A proline on a short loop between two strands marked the site this nanobody was modelled against, on the RNA chaperone Hfq from Caballeronia. An isoleucine and several glutamines lay nearby, and a long loop, partly nonpolar and partly basic, completed the surface. All structures and binding effects here were computed rather than measured, and may be mistaken.

The target sequence: MSGNPNDIQANFLEALVREQKIVWVFLVNGIKLTGQLMSFDQYVLALQSPTGVQVVYKSAVSTVSESHAIVKPRTKERPSRDAA

The starting nanobody: QVQLVESGGGLVQAGGSLRLSCAASGRTSGLLFVGWFRQAPGKEREFVAVVIGNAGRTDYAHSVKGRFTISRDNAKNTVYLQMNSLKPEDTAVYYCAVILDLERPLDAAYWGQGTQVTVSS

The predicted pose of the binder on its target:
């Protein structure tokens, strides 16, 4: 149990794990990871992605946010004049 | 590796109902996004519904909202699609898939072989 209500990081991450949220993890190199936050400790996040579980080192993370992404029925692989 | 097997398709009159099943086998732990797609003759495969994560958040194509319900039974590694108020426009081969990225849903890691649904007028 967290004994420090002012620990913003721990409280935020604990809520994401408890509620089984899908998150975006933005890495400092610009990569966005998507997955379910399974657990964390002082140094790492355990992230379940569509292909498996990976450990993400917090030192490589820029931002963690809850993902509210919905399915996009159409990709932007080829821009159209109407979509531009 | 994951195998997906769809079942439950068939012929039904407009207004009727069908329940599709997608049984997953193999390395099924961690299947985060499992969904249904459909493809009518001469048309592109399109998204129908997805169940997201173990908590079961769902999303639907606009054309099926309110009529179709996706659900999952984690103990059976099975995803269901309950299709109510069926219309002739719902006629298609329905595919189960493991989706890699909700923003590119047709870029799936695994596909089933499909089950035919035919809705007669």
């Amino acid at each position: 149990m967290s004994g420090n209500p002012n620990d913003i990081q721990a409280n935020f991450l604990e809520a994401l794990v408890r509620e089984q949220k899908i998150v975006w993890v933005f890495l400092v190199n610009g990569i966005k990871l998507t997955g379910q936050l399974m657990s964390f400790d002082q140094y790492v996040l355990a992230l379940q992605s569509p292909t498996g579980v990976q450990v993400v080192y917090k030192s490589a993370v820029s931002t963690v946010s809850e993902s509210h992404a919905i399915v996009k029925p159409r990709t932007k692989e080829r821009p159209s004049r109407d979509a531009a | 590796q994951v195998q997906l097997v769809e079942s439950g398709g068939g012929l039904v009159q407009a207004g009727g109902s069908l329940r599709l099943s997608c049984a997953a086998s193999g390395r099924t732990s961690g299947l985060l996004f499992v969904g249904w797609f459909r493809q009518a003759p001469g048309k592109e495969r399109e998204f129908v519904a997805v169940v997201i994560g173990n908590a079961g958040r769902t999303d639907y194509a606009h054309s099926v909202k309110g009529r179709f319900t996706i659900s999952r039974d984690n103990a059976k590694n099975t995803v269901y699609l309950q299709m109510n108020s069926l219309k002739p426009e719902d006629t298609a081969v329905y595919y189960c898939a493991v989706i890699l990225d909700l923003e590119r849903p047709l870029d799936a890691a695994y596909w089933g072989q499909g089950t035919q649904v035919t809705v007669s007028s």

Numbering runs sequentially along each chain, without an antibody scheme. At the start, the binder's Leu32 and Phe33 in CDR1 rested on that proline, target Pro50, and binder Leu32 and Ile52 met target Ile22. Binder Phe47, Val50, Leu102 and Pro105 gathered around Val71 in the target's long loop.

Round 1 changed glycine 30 to aspartate in CDR1 and leucine 102 to arginine in CDR3. With both in place, the binder was predicted to underperform the starting design, which stayed the running best. Gly30 had skirted target Gln48 through Pro50, while Leu102 had leaned on target Val71 and made a backbone hydrogen bond with Lys72. No reliable pose emerged, but a charge facing valine was plausibly unwelcome.

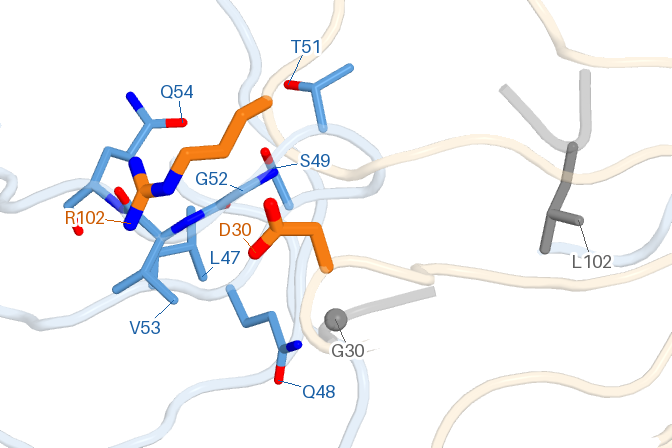
Leucine 102 to arginine and glycine 30 to aspartate, laid onto the earlier pose near target Gln48, Ser49 and Thr51, with old side chains gray, new ones orange and target residues blue. Throughout, dashed lines are the polar contacts of just the one model drawn; the discussion ignores those that don't recur across predictions.

Round 2 took leucine 32 to histidine and, in CDR2, alanine 55 to tyrosine. The change seemed to hurt predicted binding. Leu32 had nestled among target Ile22, Gly35, Ser49 and Pro50, and Ala55 had grazed target Gln20. The variant could not be placed confidently; either polarity at 32 or bulk at 55 might have been responsible.

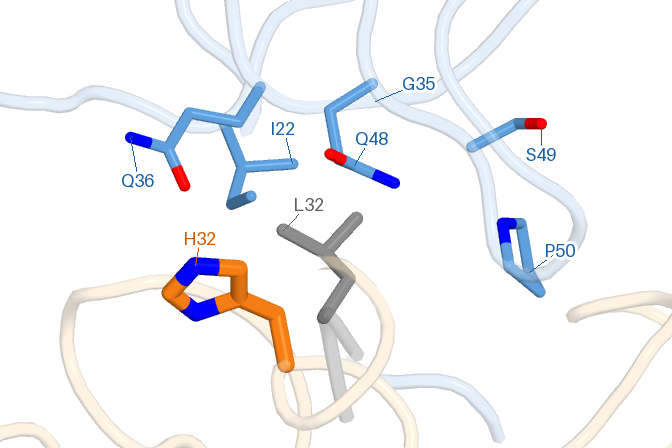
Leucine 32 to histidine, with target Ile22, Gly35, Ser49 and Pro50.

In round 3, with serine 29 to histidine in CDR1, computed binding came out about equal to the running best. The serine had no lasting contact, and the histidine only brushed target Gln48 and Val53, apparently too lightly to matter. The edit was not kept.

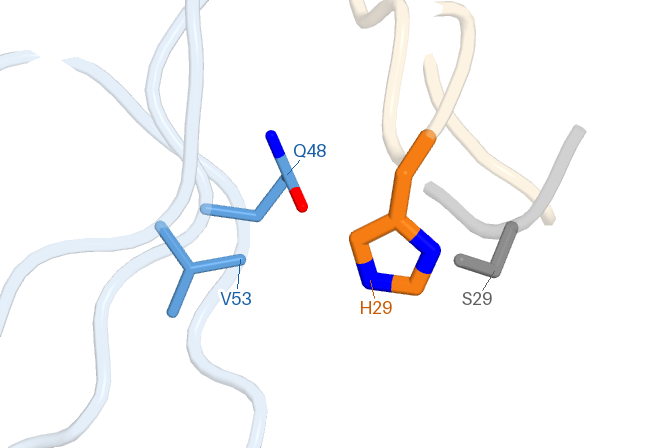
Serine 29 to histidine, with target Gln48 and Val53.

What arginine 57 to proline produced in round 4 was essentially unaltered predicted binding. This CDR2 arginine had hydrogen-bonded to the backbone of target Ala69, whereas proline found no steady partner. That bond therefore seemed dispensable, though the running best retained its arginine.

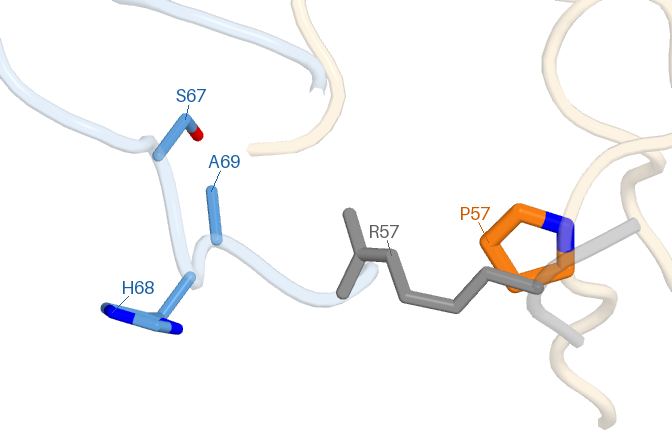
Arginine 57 to proline, with target Ser67, His68 and Ala69.

Round 5 paired glycine 53 to threonine in CDR2 with leucine 100 to tyrosine in CDR3. So edited, the binder fell short of the running best in the prediction. Gly53 had just reached target Gln36, and Leu100 target Pro50 and Thr51. Both replacements were larger and may have crowded the site, but there was no dependable pose to check.

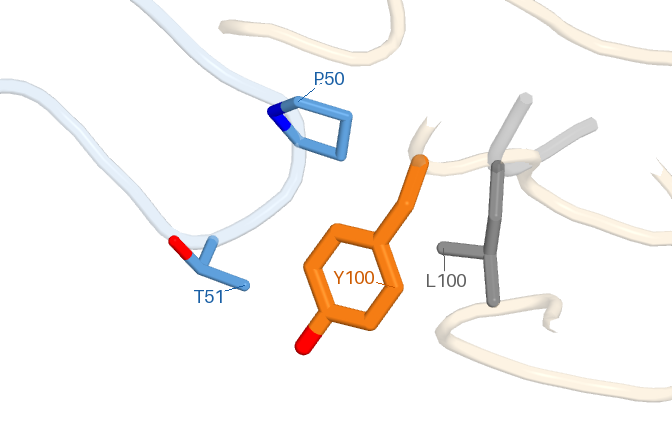
Leucine 100 to tyrosine, with target Pro50 and Thr51.

In round 6, the asparagine 54 to phenylalanine edit in CDR2 was predicted to help greatly, and it was carried forward. Asparagine had only skimmed target Gln20 and Gln36. Phenylalanine lay against target Gln48 and hydrogen-bonded through its backbone to Gln36. A flat ring can cover a glutamine's amide and methylenes, which probably suited this patch. Elsewhere, binder Glu103 gained contact with target Ala69, and binder Asp59 lost its hydrogen bond to the backbone of target Val71.

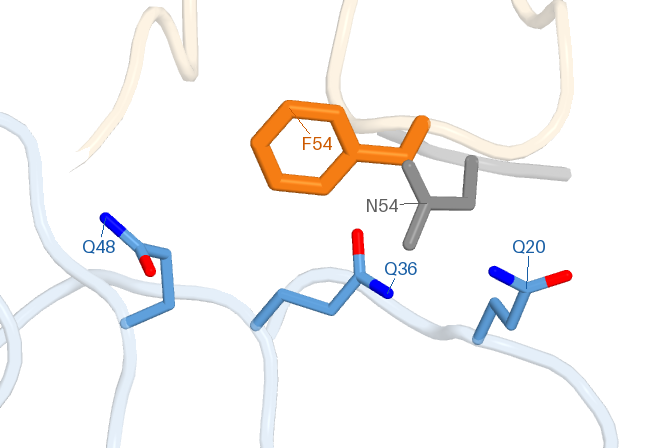
Asparagine 54 to phenylalanine, with target Gln20, Gln36 and Gln48.

With leucine 32 to serine and, in CDR3, leucine 106 to phenylalanine, modelled binding in round 7 came out far weaker than for the running best. No trustworthy pose was obtained. A small hydroxyl side chain would presumably cover target Ile22 and Pro50 poorly, though replacing Leu106, which had lightly touched target Pro73, could also have contributed.

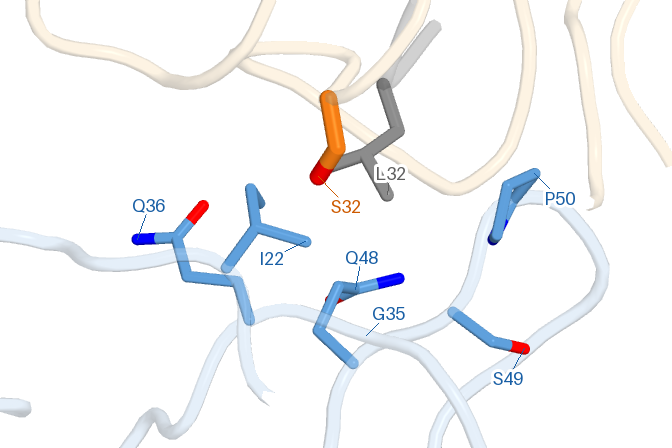
Leucine 32 to serine, with target Ile22, Gly35, Ser49 and Pro50.

Round 8 combined serine 29 to histidine with alanine 55 to glycine. The result was tighter predicted binding, and both edits joined the running best. Position 29 grazed target Gln48 before and after, position 55 eased away from target Gln20, and binder Leu106 settled against target Lys76. The local contacts did not explain the gain. Glycine may have relaxed the backbone beside Phe54, but it was never tried alone, and the histidine's neutral showing had come before Phe54 was present.

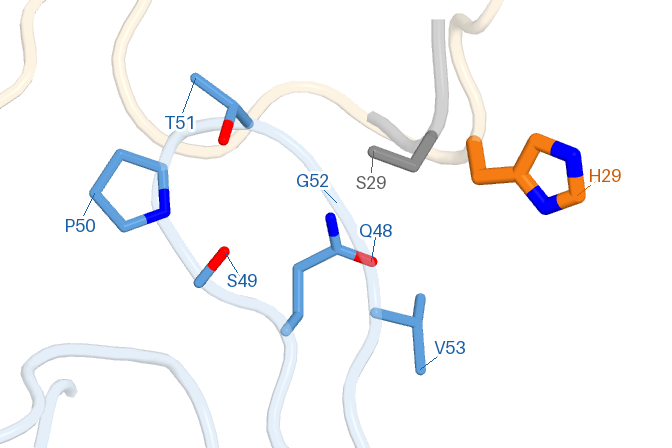
Serine 29 to histidine, with target Gln48 through Val53.

With phenylalanine 54 to leucine in place for round 9, the binder was predicted to fall far behind the running best. Leucine kept the contact and backbone hydrogen bond with target Gln36, but traded Gln48 for Met38 and lost a backbone bond to Gln20. Binder Leu106 also left target Lys76. Hydrophobicity alone did not seem to be enough at 54.

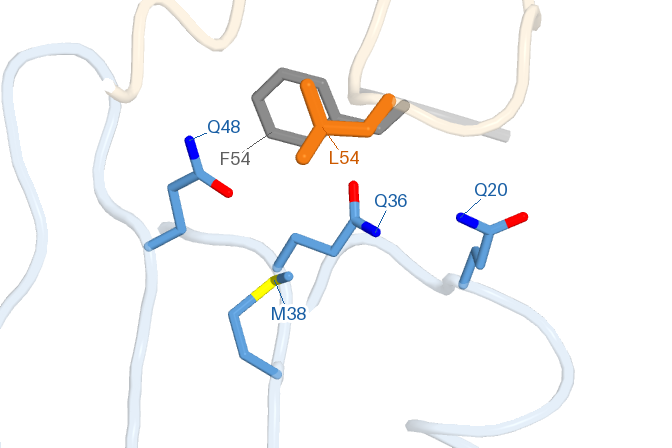
Phenylalanine 54 to leucine, with target Gln20, Gln36, Met38 and Gln48.

The tyrosine 110 to asparagine edit of round 10 seemed to do nothing appreciable to computed binding, and was not adopted. This CDR3 tyrosine had only a glancing contact with target Thr51, and asparagine had no steady one, as befitted a position at the rim.

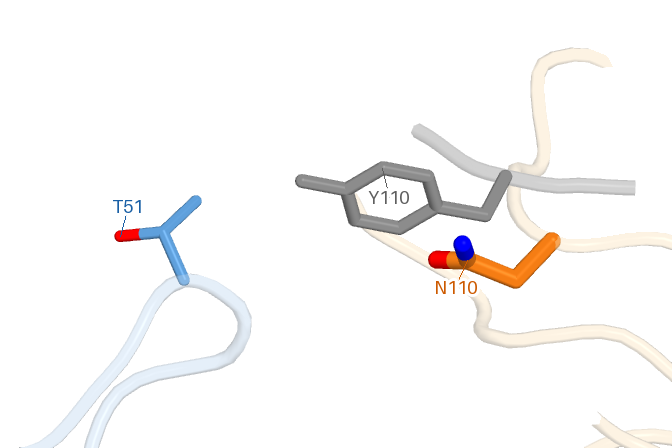
Tyrosine 110 to asparagine, with target Thr51.

Round 11 brought glycine 55 to leucine and leucine 100 to tyrosine, and predicted binding came out much weaker than for the running best. Gly55 had sat at the edge of target Gln20, and Leu100 at the edge of target Pro50 and Thr51. As in the earlier pairing with Tyr100, no convincing pose formed. That cast suspicion on the tyrosine, although bulk at 55 could also have interfered.

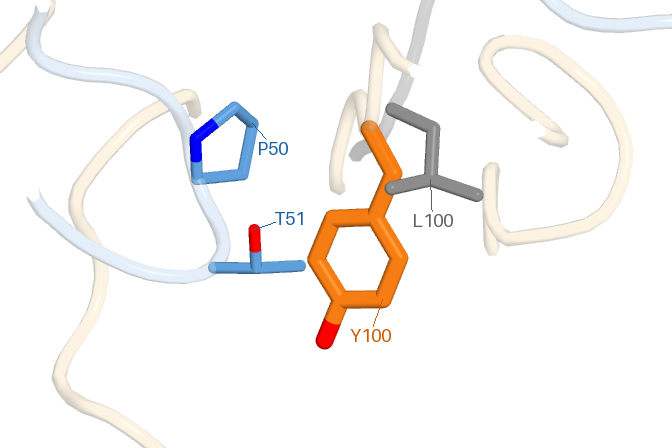
Leucine 100 to tyrosine, beside target Pro50 and Thr51.

What leucine 32 to histidine and, in CDR3, valine 98 to tyrosine produced in round 12 was far weaker modelled binding. Leu32 had spanned target Ile22, Gly35, Gln36 and Gln48 through Pro50, with a main-chain hydrogen bond to the proline. Histidine held only Gln48, touching it and hydrogen-bonding to it, while Tyr98 lost the valine's faint contact with target Pro50 and Thr51. The pose shifted: binder Phe33 and Val50 found new contacts, but Phe54 no longer lay against target Gln36 and Gln48. A new hydrogen bond apparently could not pay for that rearrangement, whichever edit drove it.

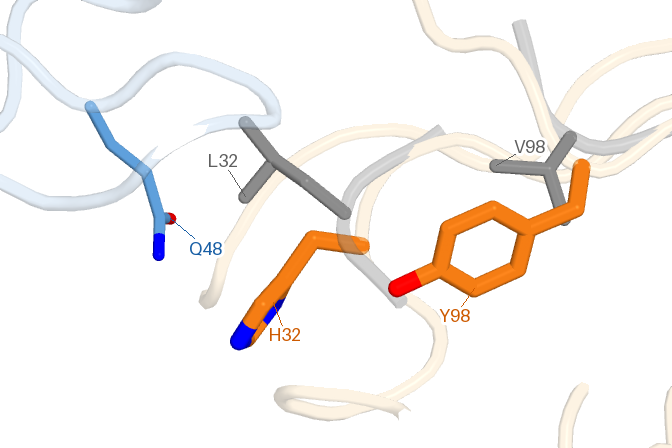
Leucine 32 to histidine and valine 98 to tyrosine, with the old binder laid onto the new pose and target Gln48 drawn.

Round 13 changed threonine 28 to tyrosine in CDR1 and arginine 104 to isoleucine in CDR3. With these in place, the binder was predicted to outbind the running best, and it took over that role. Arg104 had hydrogen-bonded to the backbone of target Glu77; isoleucine instead lay along Thr75, Lys76 and Glu77. Position 28, previously free, now brushed target Thr51, and binder His29 closed onto target Val53. Covering the loop's aliphatic atoms while removing a positive charge near a basic stretch was a plausible benefit, but neither edit was isolated.

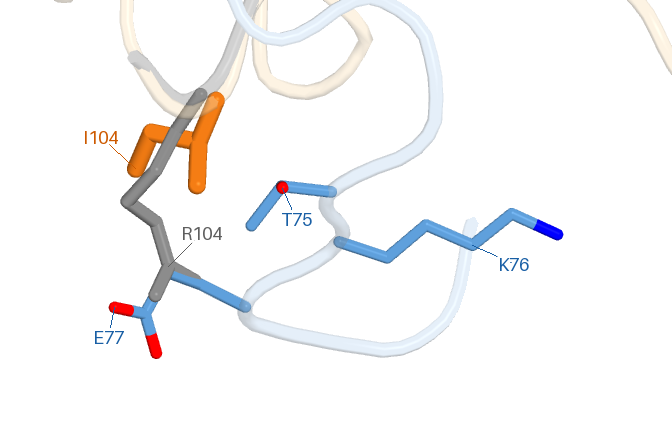
Arginine 104 to isoleucine, with target Thr75, Lys76 and Glu77.

In round 14, changing glycine 53 to isoleucine and leucine 106 to phenylalanine seemed to hurt badly in the prediction. Gly53 had lightly met target Ile22 and Gln36, and Leu106 had rested on target Lys76. The variant had no reliable pose. Branching at 53 and a ring at 106 had each appeared in an earlier losing pair, so either position may have lacked room.

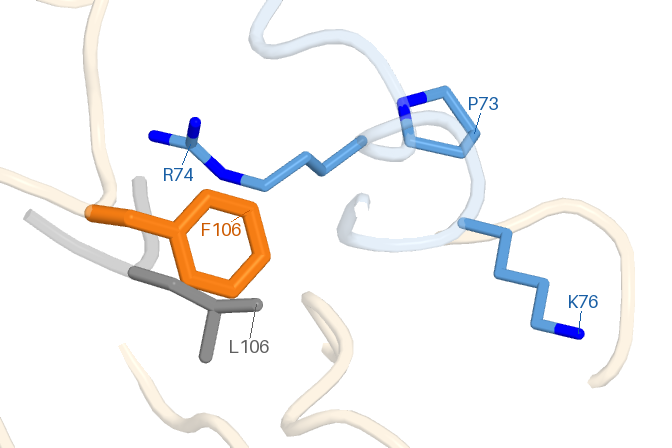
Leucine 106 to phenylalanine, with target Pro73, Arg74 and Lys76.

With leucine 31 to proline in CDR1, computed binding in round 15 came out level with the running best, which was left unchanged. Both residues merely skimmed target Gln48 and Pro50. Binder His29 lost its hold on target Val53, suggesting that this contact counted for little.

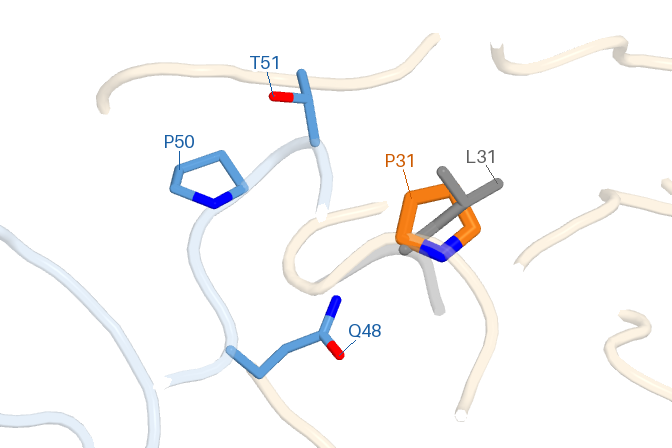
Leucine 31 to proline, with target Gln48, Pro50 and Thr51.

Round 16, phenylalanine 54 to glycine, produced much weaker predicted binding. The backbone hydrogen bond to target Gln36 survived, but the one to Gln20 went, along with the packing against Gln36 and Gln48. Binder His29 and Phe33 also parted from target Val53 and Ile22, respectively. The ring may thus have steadied neighbouring contacts as well as making its own.

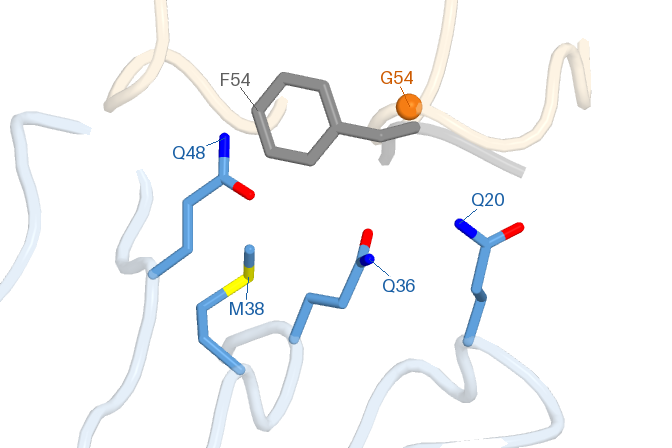
Phenylalanine 54 to glycine, with target Gln20, Gln36, Met38 and Gln48.

With phenylalanine 54 to isoleucine in round 17, the binder was predicted to trail the running best by a wide margin. Like leucine, isoleucine touched target Gln36 and Met38 while giving up Gln48 and the bond to Gln20. Binder Leu32 gained target Gln36 but lost its main-chain bond to Pro50. Neither branched side chain seemed able to imitate the ring's reach and flat face.

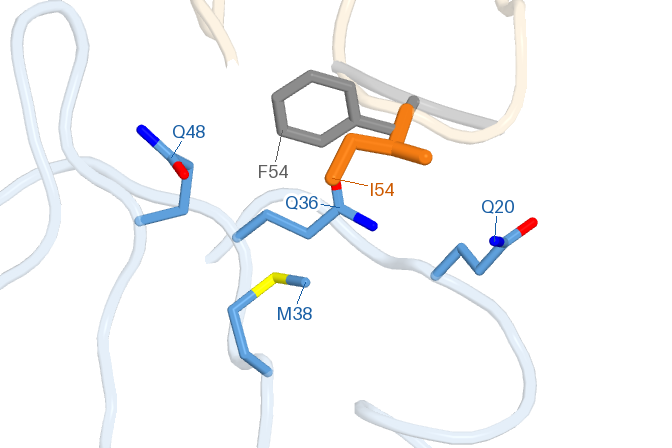
Phenylalanine 54 to isoleucine, with target Gln20, Gln36, Met38 and Gln48.

Round 18 took leucine 31 to isoleucine and, in CDR3, glutamate 103 to aspartate. The change was computed to do considerable harm. Position 31 lost its slight contacts, and the shorter Asp103 formed a salt bridge with target Lys72 but no longer reached Ala69. Contacts grew around target Val71, while the backbone bonds from binder Leu32 to target Pro50 and binder Phe54 to target Gln20 disappeared. One side of the interface may have tightened at the other's expense, conservative though both edits were.

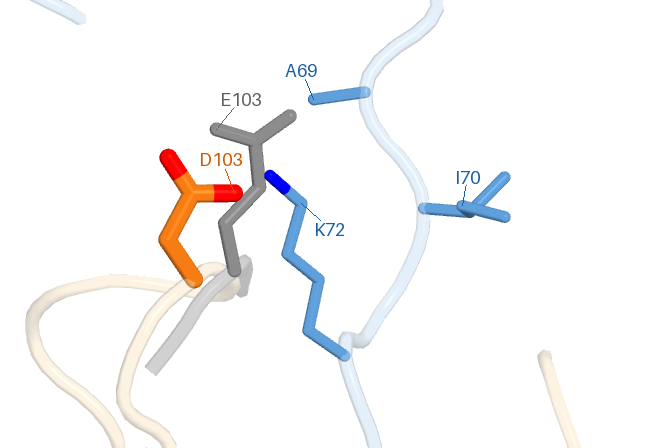
Glutamate 103 to aspartate, with target Ala69, Ile70 and Lys72.

With glutamate 103 to phenylalanine and leucine 106 to arginine in round 19, predicted binding came out far below the running best. Phe103 kept target Ala69 but exchanged Lys72 for Trp24. Arg106 left target Lys76 and only grazed Arg74, and binder Ile104 came away from target Thr75 and Lys76. Removing an acid and adding a base probably sat poorly with this positively charged loop.

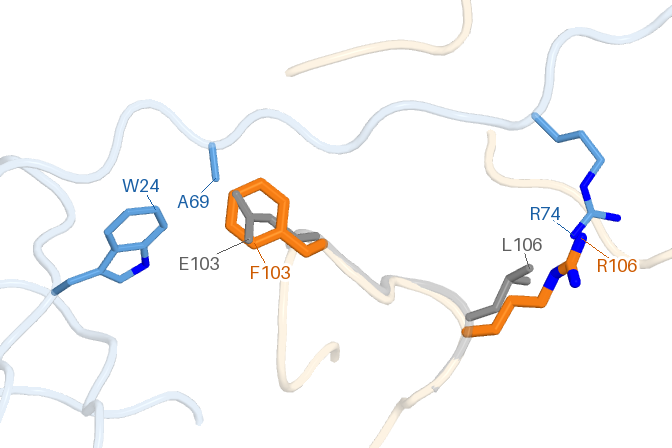
Leucine 106 to arginine and glutamate 103 to phenylalanine, with the old binder laid onto the new pose near target Trp24, Ala69 and Arg74.

The best design overall came from round 13 and carried threonine 28 to tyrosine, serine 29 to histidine, asparagine 54 to phenylalanine, alanine 55 to glycine and arginine 104 to isoleucine. It was predicted to bind far better than the start, with moderate confidence in its modelled interface.

Its sequence: QVQLVESGGGLVQAGGSLRLSCAASGRYHGLLFVGWFRQAPGKEREFVAVVIGFGGRTDYAHSVKGRFTISRDNAKNTVYLQMNSLKPEDTAVYYCAVILDLEIPLDAAYWGQGTQVTVSS

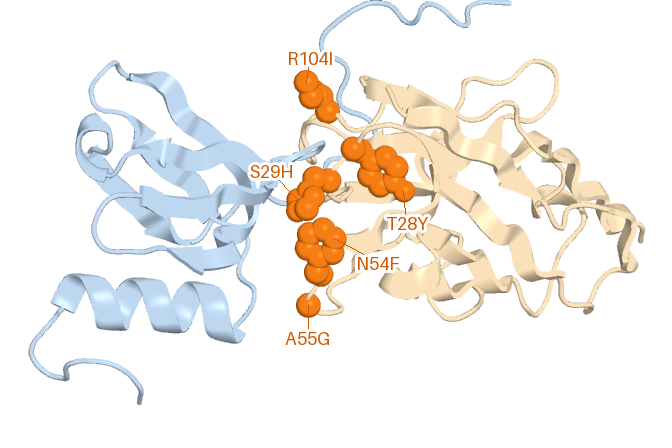
The whole final complex, with the target pale blue, the binder pale orange and the side chains that differ from the start as orange spheres.

Around the proline, the predictions favored nonpolar cover from binder Leu32 and Phe33 over target Pro50 and Ile22, with binder Ile52 alongside. Every pair that made position 32 polar lost ground. The clearest preference was for phenylalanine at binder position 54, lying against target Gln36 and Gln48; asparagine, leucine, isoleucine and glycine were all predicted to bind much more weakly.

Along the long loop, the favored design set binder Phe47, Asp59 and Leu102 against target Val71, and the nonpolar Ile104, Pro105 and Leu106 along target Lys72 through Glu77. Acids met the target's bases, with binder Glu103 against Lys72, and binder Glu44 and Asp107 forming salt bridges to Lys76 and Arg78. Binder positions 31, 57 and 110 each tolerated the substitution tried there alone. On the less certain evidence of paired edits, the predictions favored keeping glycine at 53 and 55 and glutamate at 103, and avoiding aromatic bulk at 98, 100 and 106 and positive charge at 102 and 106.